The target was the DUF4377 domain-containing protein from Hymenobacter, and the binder was a nanobody.

Target sequence: MKAIPLLALATVSLLTVSSSCHKKEDVSPASDLTSGRLVKLETTLDGTGQNPRPRWRIDVTPLSLAGYQGTLYQQVKTFSLPATADYQVGQTITFHYQLVPYAQQTPWKTQYEWLAVPAMPPGATALPEITLTDTSK

Starting binder sequence: QVKLQESGGGLVQPGESLTLSCAVSVRVGRLARVGWYRQAPGKQREMVASIYFRGYKNYLDSVKGRFTVSRDNTKNTVKLQMNSLKPEDTAIYYCNAFEDTYDSDYFYWGQGTQVTVSS

All structures here were computed, not measured, and each effect reported below rests on an interface score from a structure prediction model.

The first candidate carried two mutations in CDR3 of the starting design, which served as the first working design: T to I at position 101 and D to E at position 105. Together they were computed to be strongly unfavorable, and the working design was kept. In that design, the backbone of T101 hydrogen-bonded to target K40, and D105 formed a salt bridge with the same lysine. With both mutations in place, the model no longer settled on a reliable placement of the binder, so the new contacts could not be read. E105 kept the negative charge that suits K40, which may point to I101, greasy where threonine was polar, but the pair was never separated.

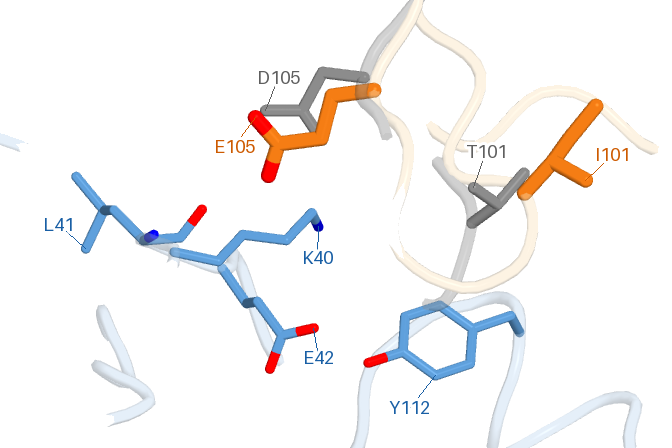
Close-up of T101I and D105E laid onto the earlier design's pose, with the old side chains in gray, the new ones in orange and target residues K40, L41, E42 and Y112 in blue. The close-ups each come from a single predicted structure, whose polar contacts are dashed; the discussion ignores those that don't recur across predictions.

The next candidate combined R to I at position 30, in CDR1, with D to Y at position 105, in CDR3. This pair, too, was computed to be strongly unfavorable, and the working design stayed as it was. R30 had used its backbone to hydrogen-bond to target Q111, while D105 held K40 through opposite charge. No trustworthy pose emerged for the double mutant. Tyrosine cannot replace the charge of aspartate beside a lysine, which is a plausible part of the loss, although the share owed to I30 is unknown.

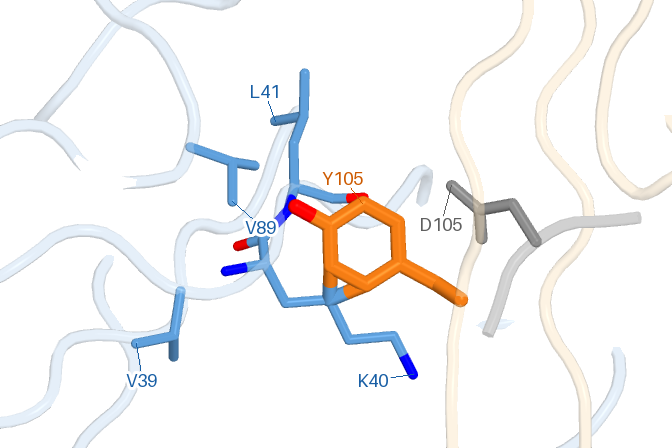
Close-up of D105Y, with target residues V39, K40, L41 and V89.

A single mutation followed: Y to V at position 102, in CDR3. It was computed to be strongly unfavorable and was not carried forward. Y102 sat among target residues R57, Y112, G123 and A124. Its side chain hydrogen-bonded to R57 and Q75, and its backbone made a further hydrogen bond to R57. With valine, the predicted placement became unreliable. Valine is small, has no aromatic ring and cannot hydrogen-bond through its side chain, so it probably could not stand in for tyrosine among these partners.

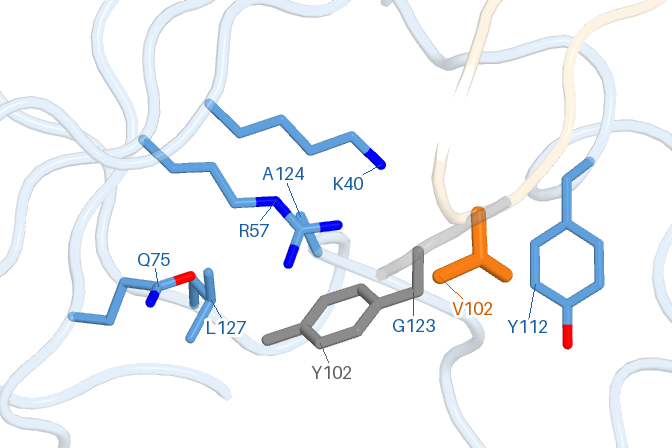
Close-up of Y102V, with target residues K40, R57, Q75, Y112, G123, A124 and L127.

Position 102 was changed again, this time from Y to D, together with S to W at position 104 in the same loop. The result was computed to be strongly unfavorable, and the working design did not change. S104 had made only marginal contact with K40, whereas Y102 was heavily engaged, as described above. The model again gave no dependable pose. Aspartate could in principle attract R57, but it lacks the aromatic surface that tyrosine offered to Y112 and its neighbors. That may have mattered, as may the bulk of W104.

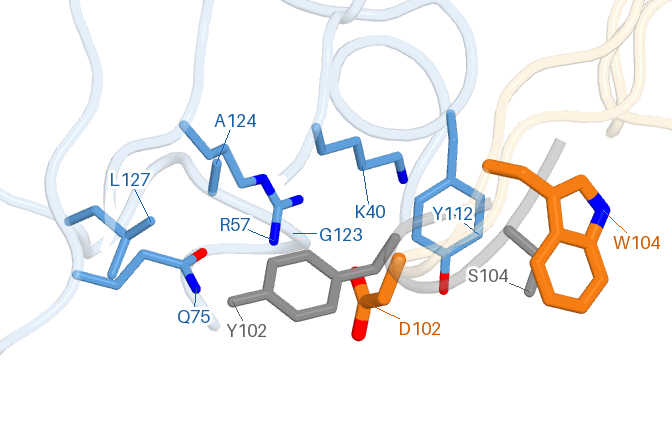
Close-up of Y102D and S104W, with target residues K40, R57, Q75, Y112, G123, A124 and L127.

The following candidate paired Y to P at position 56, in CDR2, with Y to F at position 102. Once more the change was computed to be strongly unfavorable, and it was dropped. Y56 had rested against target Q50 and P52, in a loop at the other end of the interface from the Y102 pocket. The binder could not be placed with confidence after the change. F102 kept the ring but gave up the hydroxyl group, and with it the side-chain hydrogen bonds to R57 and Q75; P56 gave up an aromatic ring. Either loss could have contributed, and the candidate does not tell them apart.

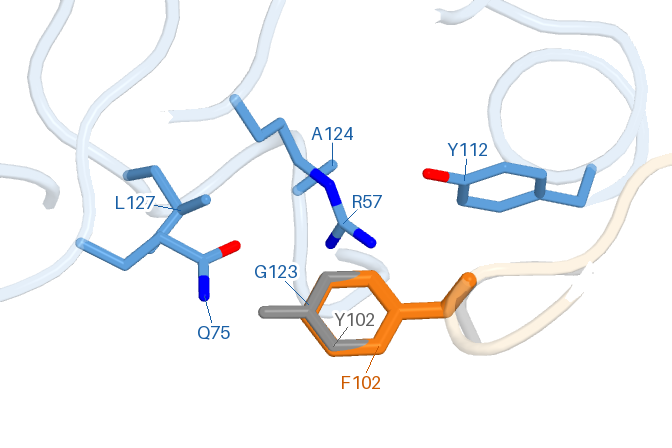
Close-up of Y102F, with target residues R57, Q75, Y112, G123, A124 and L127.

Three mutations were then made at once: F to Y at position 53 and R to Y at position 54, both in CDR2, and D to G at position 100, in CDR3. The set was computed to be strongly unfavorable, so the working design remained in place. F53 had nestled against L45, T110, Q111 and W114 of the target. R54 lay against L45, G49 and W114, and its side chain hydrogen-bonded to the backbone of G47. D100 paired with K40 and touched Y112, though it also sat near the like-charged E42. No firm pose was obtained for the triple mutant. Glycine removed the charge that had faced K40, a likely cost, but the two tyrosines may have had their own effects.

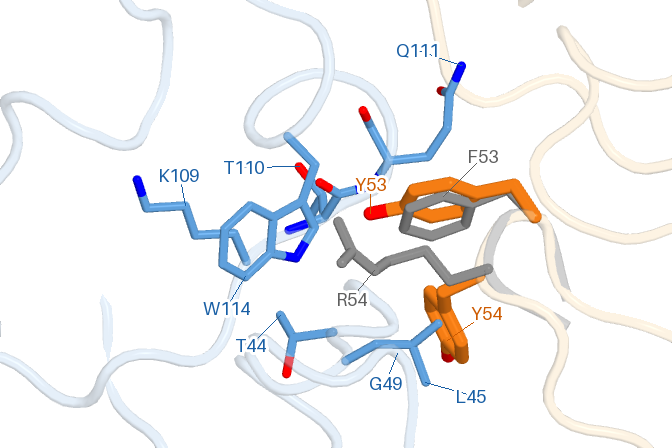
Close-up of F53Y and R54Y laid onto the earlier design's pose, with target residues T44, L45, G49, K109, T110, Q111 and W114.

Position 53 was revisited with F to H, accompanied by S to P at position 104. This candidate was computed to be strongly unfavorable and was set aside. Phenylalanine had filled a largely greasy spot formed by L45 and W114, with T110 and Q111 alongside. The predicted complex was again too uncertain to show what replaced those contacts. Histidine is more polar than phenylalanine and so probably suits L45 and W114 less well, but proline in CDR3 could also have played a part.

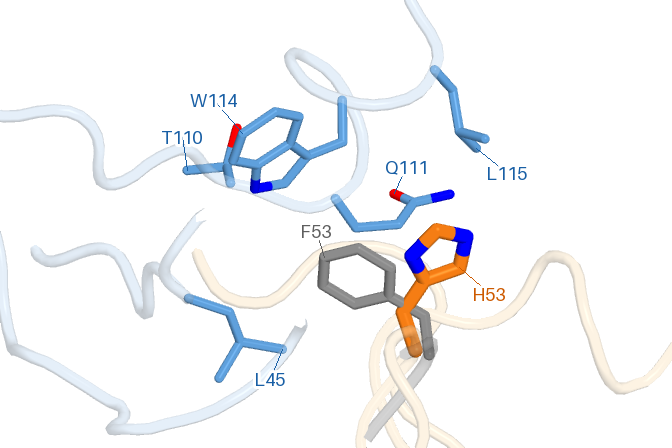
Close-up of F53H, with target residues L45, T110, Q111, W114 and L115.

The next candidate made one mutation, D to E at position 100. It was computed to be strongly favorable and became the new working design. The salt bridge with K40 was preserved. The side chain now also hydrogen-bonded to the backbone of T43 and lay against E42, where D100 had touched Y112. Glutamate has the same charge as aspartate on a longer side chain, and that extra reach probably let it serve K40 and T43 together.

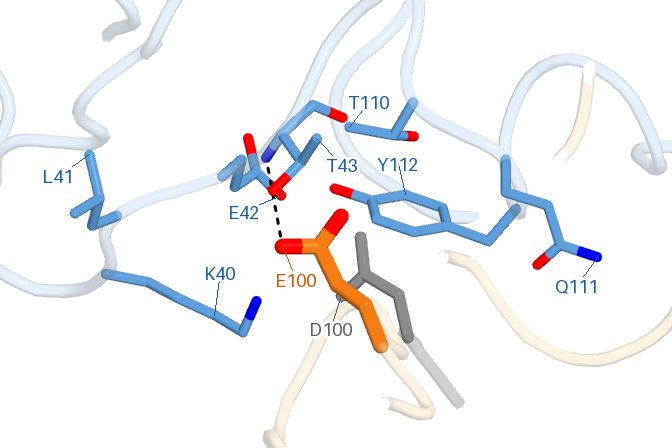
Close-up of D100E, with target residues K40, L41, E42, T43, T110, Q111 and Y112.

With E100 in place, Y to V at position 102 was tried again. It was computed to be unfavorable, and the working design was retained. This time the pose held, so the change could be read directly. The backbone hydrogen bond to R57 survived, as did contact with Y112. The side-chain hydrogen bonds to R57 and Q75 disappeared, along with the contacts to G123 and A124. The smaller, nonpolar side chain plausibly left both the polar and the packing roles of tyrosine unfilled.

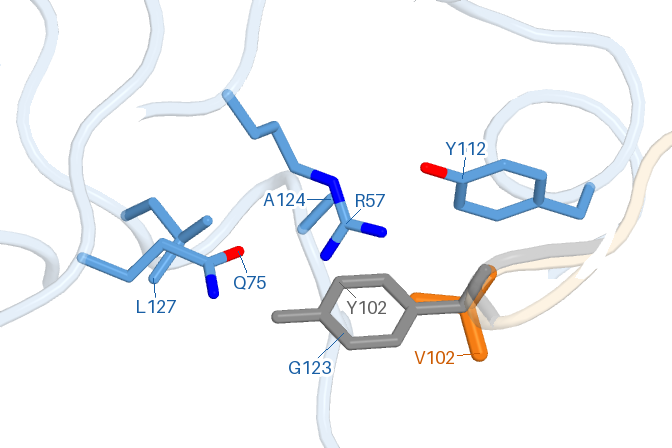
Close-up of Y102V in the design carrying E100, with target residues R57, Q75, Y112, G123, A124 and L127.

Two mutations came next: G to L at position 29, in CDR1, and D to E at position 103, in CDR3. Together they were computed to be favorable, and both were carried forward. The listed contacts do not explain why. Residue 29 hydrogen-bonded to Q111 through its backbone before and after, and residue 103 stayed at the margin of K40 in both versions. Which mutation helped, or whether both did, remains open.

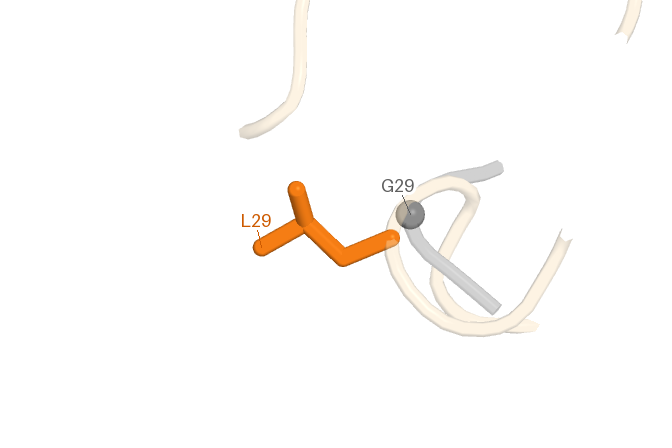
Close-up of G29L, with no target residue close enough to be drawn.

In the updated design, R to T at position 54 was tested alone. The change was computed to be neutral, and R54 was kept. The arginine side chain had hydrogen-bonded to the backbone of D46 and G47 while lying against L45, G49 and W114. Threonine hydrogen-bonded to the backbone of G49 instead and still touched G49 and W114; nearby, Y52 gained contact with P52. A short polar side chain could apparently exchange one backbone partner for another here at no clear cost.

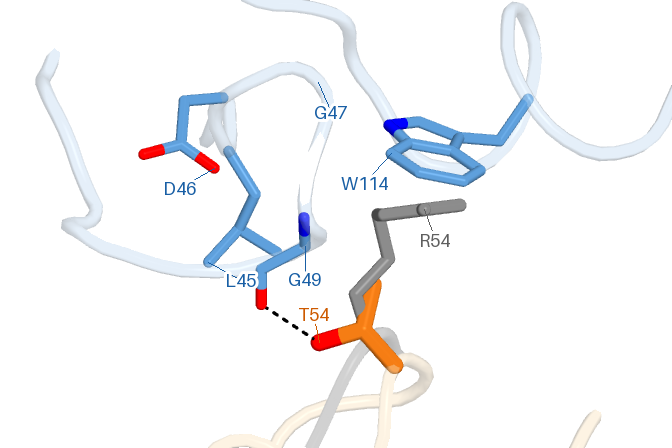
Close-up of R54T, with target residues L45, D46, G47, G49 and W114.

A pair of mutations followed, R to S at position 30 and D to T at position 105. These were computed to be unfavorable together, and the working design was unchanged. S30 kept the backbone hydrogen bond to Q111, and the backbone of A32 gained one to the same residue. At position 105, the salt bridge with K40 gave way to a side-chain hydrogen bond. Replacing a charged contact with a neutral one may account for the loss, though the effect of S30 was not isolated.

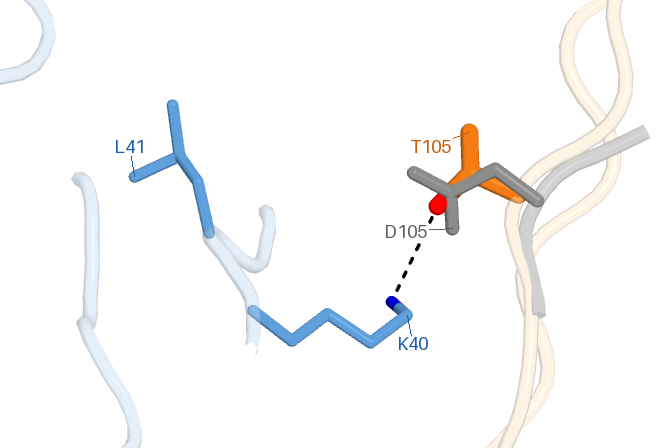
Close-up of D105T, with target residues K40 and L41.

At position 58, in CDR2, N was changed to E. The mutation was computed to be neutral and was not adopted. Neither side chain held a steady contact with the target, which fits the absence of an effect. The only difference noted elsewhere was that Y52 moved into contact with P52.

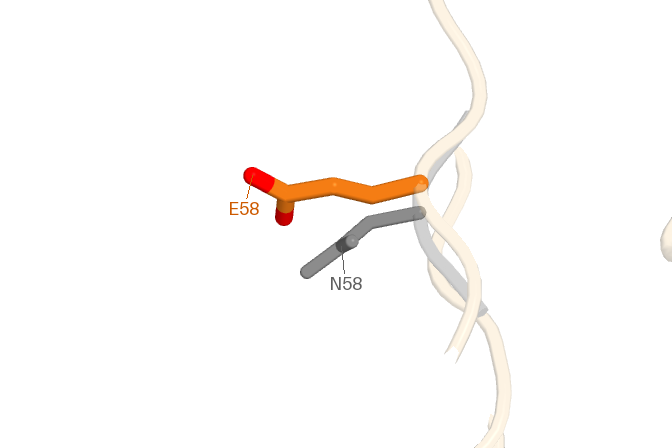
Close-up of N58E, with no target residue close enough to be drawn.

Another candidate joined R to S at position 30, R to T at position 54 and D to T at position 105. As a set, they were computed to be favorable, and all three entered the working design. T105 again hydrogen-bonded to K40 in place of the salt bridge, and S30 was left with only a slight contact with Q111. T54 hydrogen-bonded to the backbone of G49 and lay against L45 and G49. Around them, A32 came to rest on Q111, Y52 exchanged T43 for P52, F98 reached T43, and F53 let go of T110. Since R54T alone had been neutral and the other two unfavorable as a pair, the gain seems to belong to the combination. The contacts do not show clearly why.

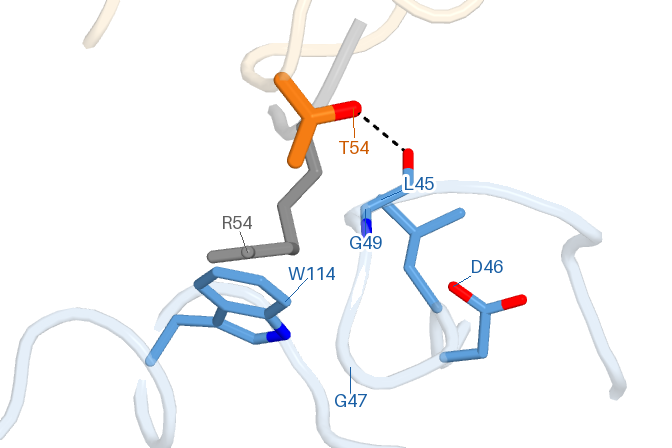
Close-up of R54T in the candidate that also carried R30S and D105T, with target residues L45, D46, G47, G49 and W114.

Y to H at position 102 was then examined in this newer design. It was computed to be unfavorable, and Y102 stayed. Histidine preserved much of the original arrangement: the backbone and side-chain hydrogen bonds to R57, and the contacts with R57, Y112, G123 and A124. What went missing was the hydrogen bond to Q75, the likeliest reason for the loss.

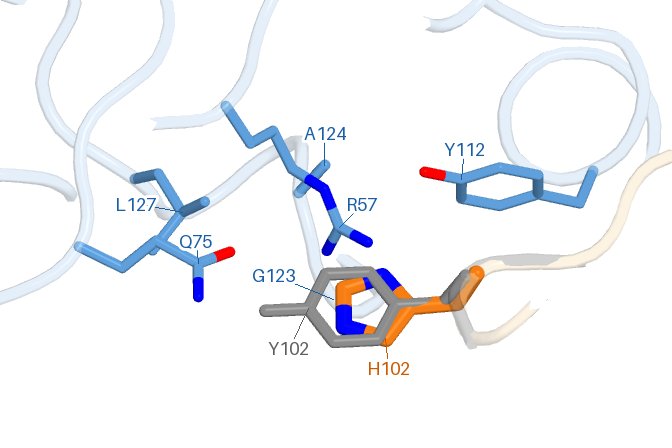
Close-up of Y102H, with target residues R57, Q75, Y112, G123, A124 and L127.

The last candidate changed the same position from Y to I. It, too, was computed to be unfavorable and was not carried forward. Isoleucine still touched Y112, G123 and A124, and the backbone hydrogen bond to R57 remained. However, its side chain could not hydrogen-bond to R57 or Q75, which suggests that filling the space with a greasy group was not enough.

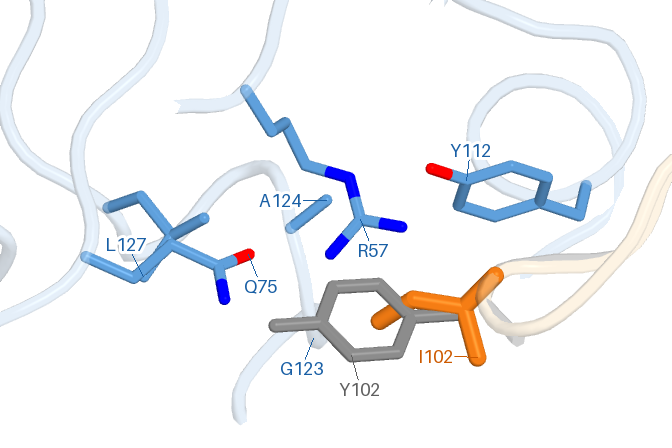
Close-up of Y102I, with target residues R57, Q75, Y112, G123, A124 and L127.

The best design overall was therefore the one carrying G29L, R30S, R54T, D100E, D103E and D105T. Relative to the starting design, these mutations were together computed to be strongly favorable.

Final binder sequence: QVKLQESGGGLVQPGESLTLSCAVSVRVLSLARVGWYRQAPGKQREMVASIYFTGYKNYLDSVKGRFTVSRDNTKNTVKLQMNSLKPEDTAIYYCNAFEETYESTYFYWGQGTQVTVSS

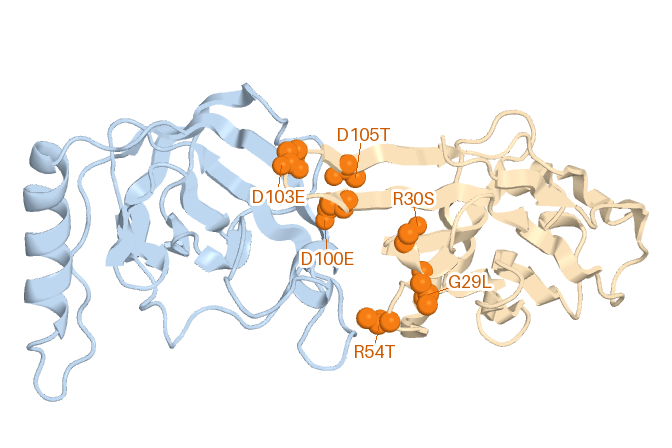
The whole final complex, with the target in pale blue, the binder in pale orange and the side chains that differ from the starting design shown as orange spheres.

Taken together, the predictions favor a binder that meets this target with a few well-matched side chains. At position 102, they favor tyrosine. It combines an aromatic ring, set against R57, Y112, G123 and A124, with side-chain hydrogen bonds to R57 and Q75. Valine, isoleucine and histidine each lost at least part of that combination and were unfavorable as single mutations. Aspartate and phenylalanine fared badly too, but only alongside other changes.

Position 100 calls for a negative charge facing K40, and glutamate was clearly preferred to aspartate. Glycine there is best avoided, although it was tried only with two other mutations. Position 105 also answers to K40. Aspartate supplied a salt bridge and threonine a hydrogen bond, and the preference between them seemed to depend on the rest of the design. Tyrosine and glutamate at this position appeared only in failed pairs.

In CDR2, phenylalanine at position 53 suits the greasy surface of L45 and W114. Tyrosine and histidine were unsuccessful there, but always in company. Position 54 is more forgiving: arginine and threonine both reached the target's backbone. Y56, beside Q50 and P52, is prudently kept, since its only replacement, proline, came with a change at Y102. Position 58 made no steady contact and offers little to gain.

In CDR1, the contacts with Q111 came largely from the backbone. Leucine at position 29 and serine at position 30 were both part of favorable sets, but neither was shown to help by itself.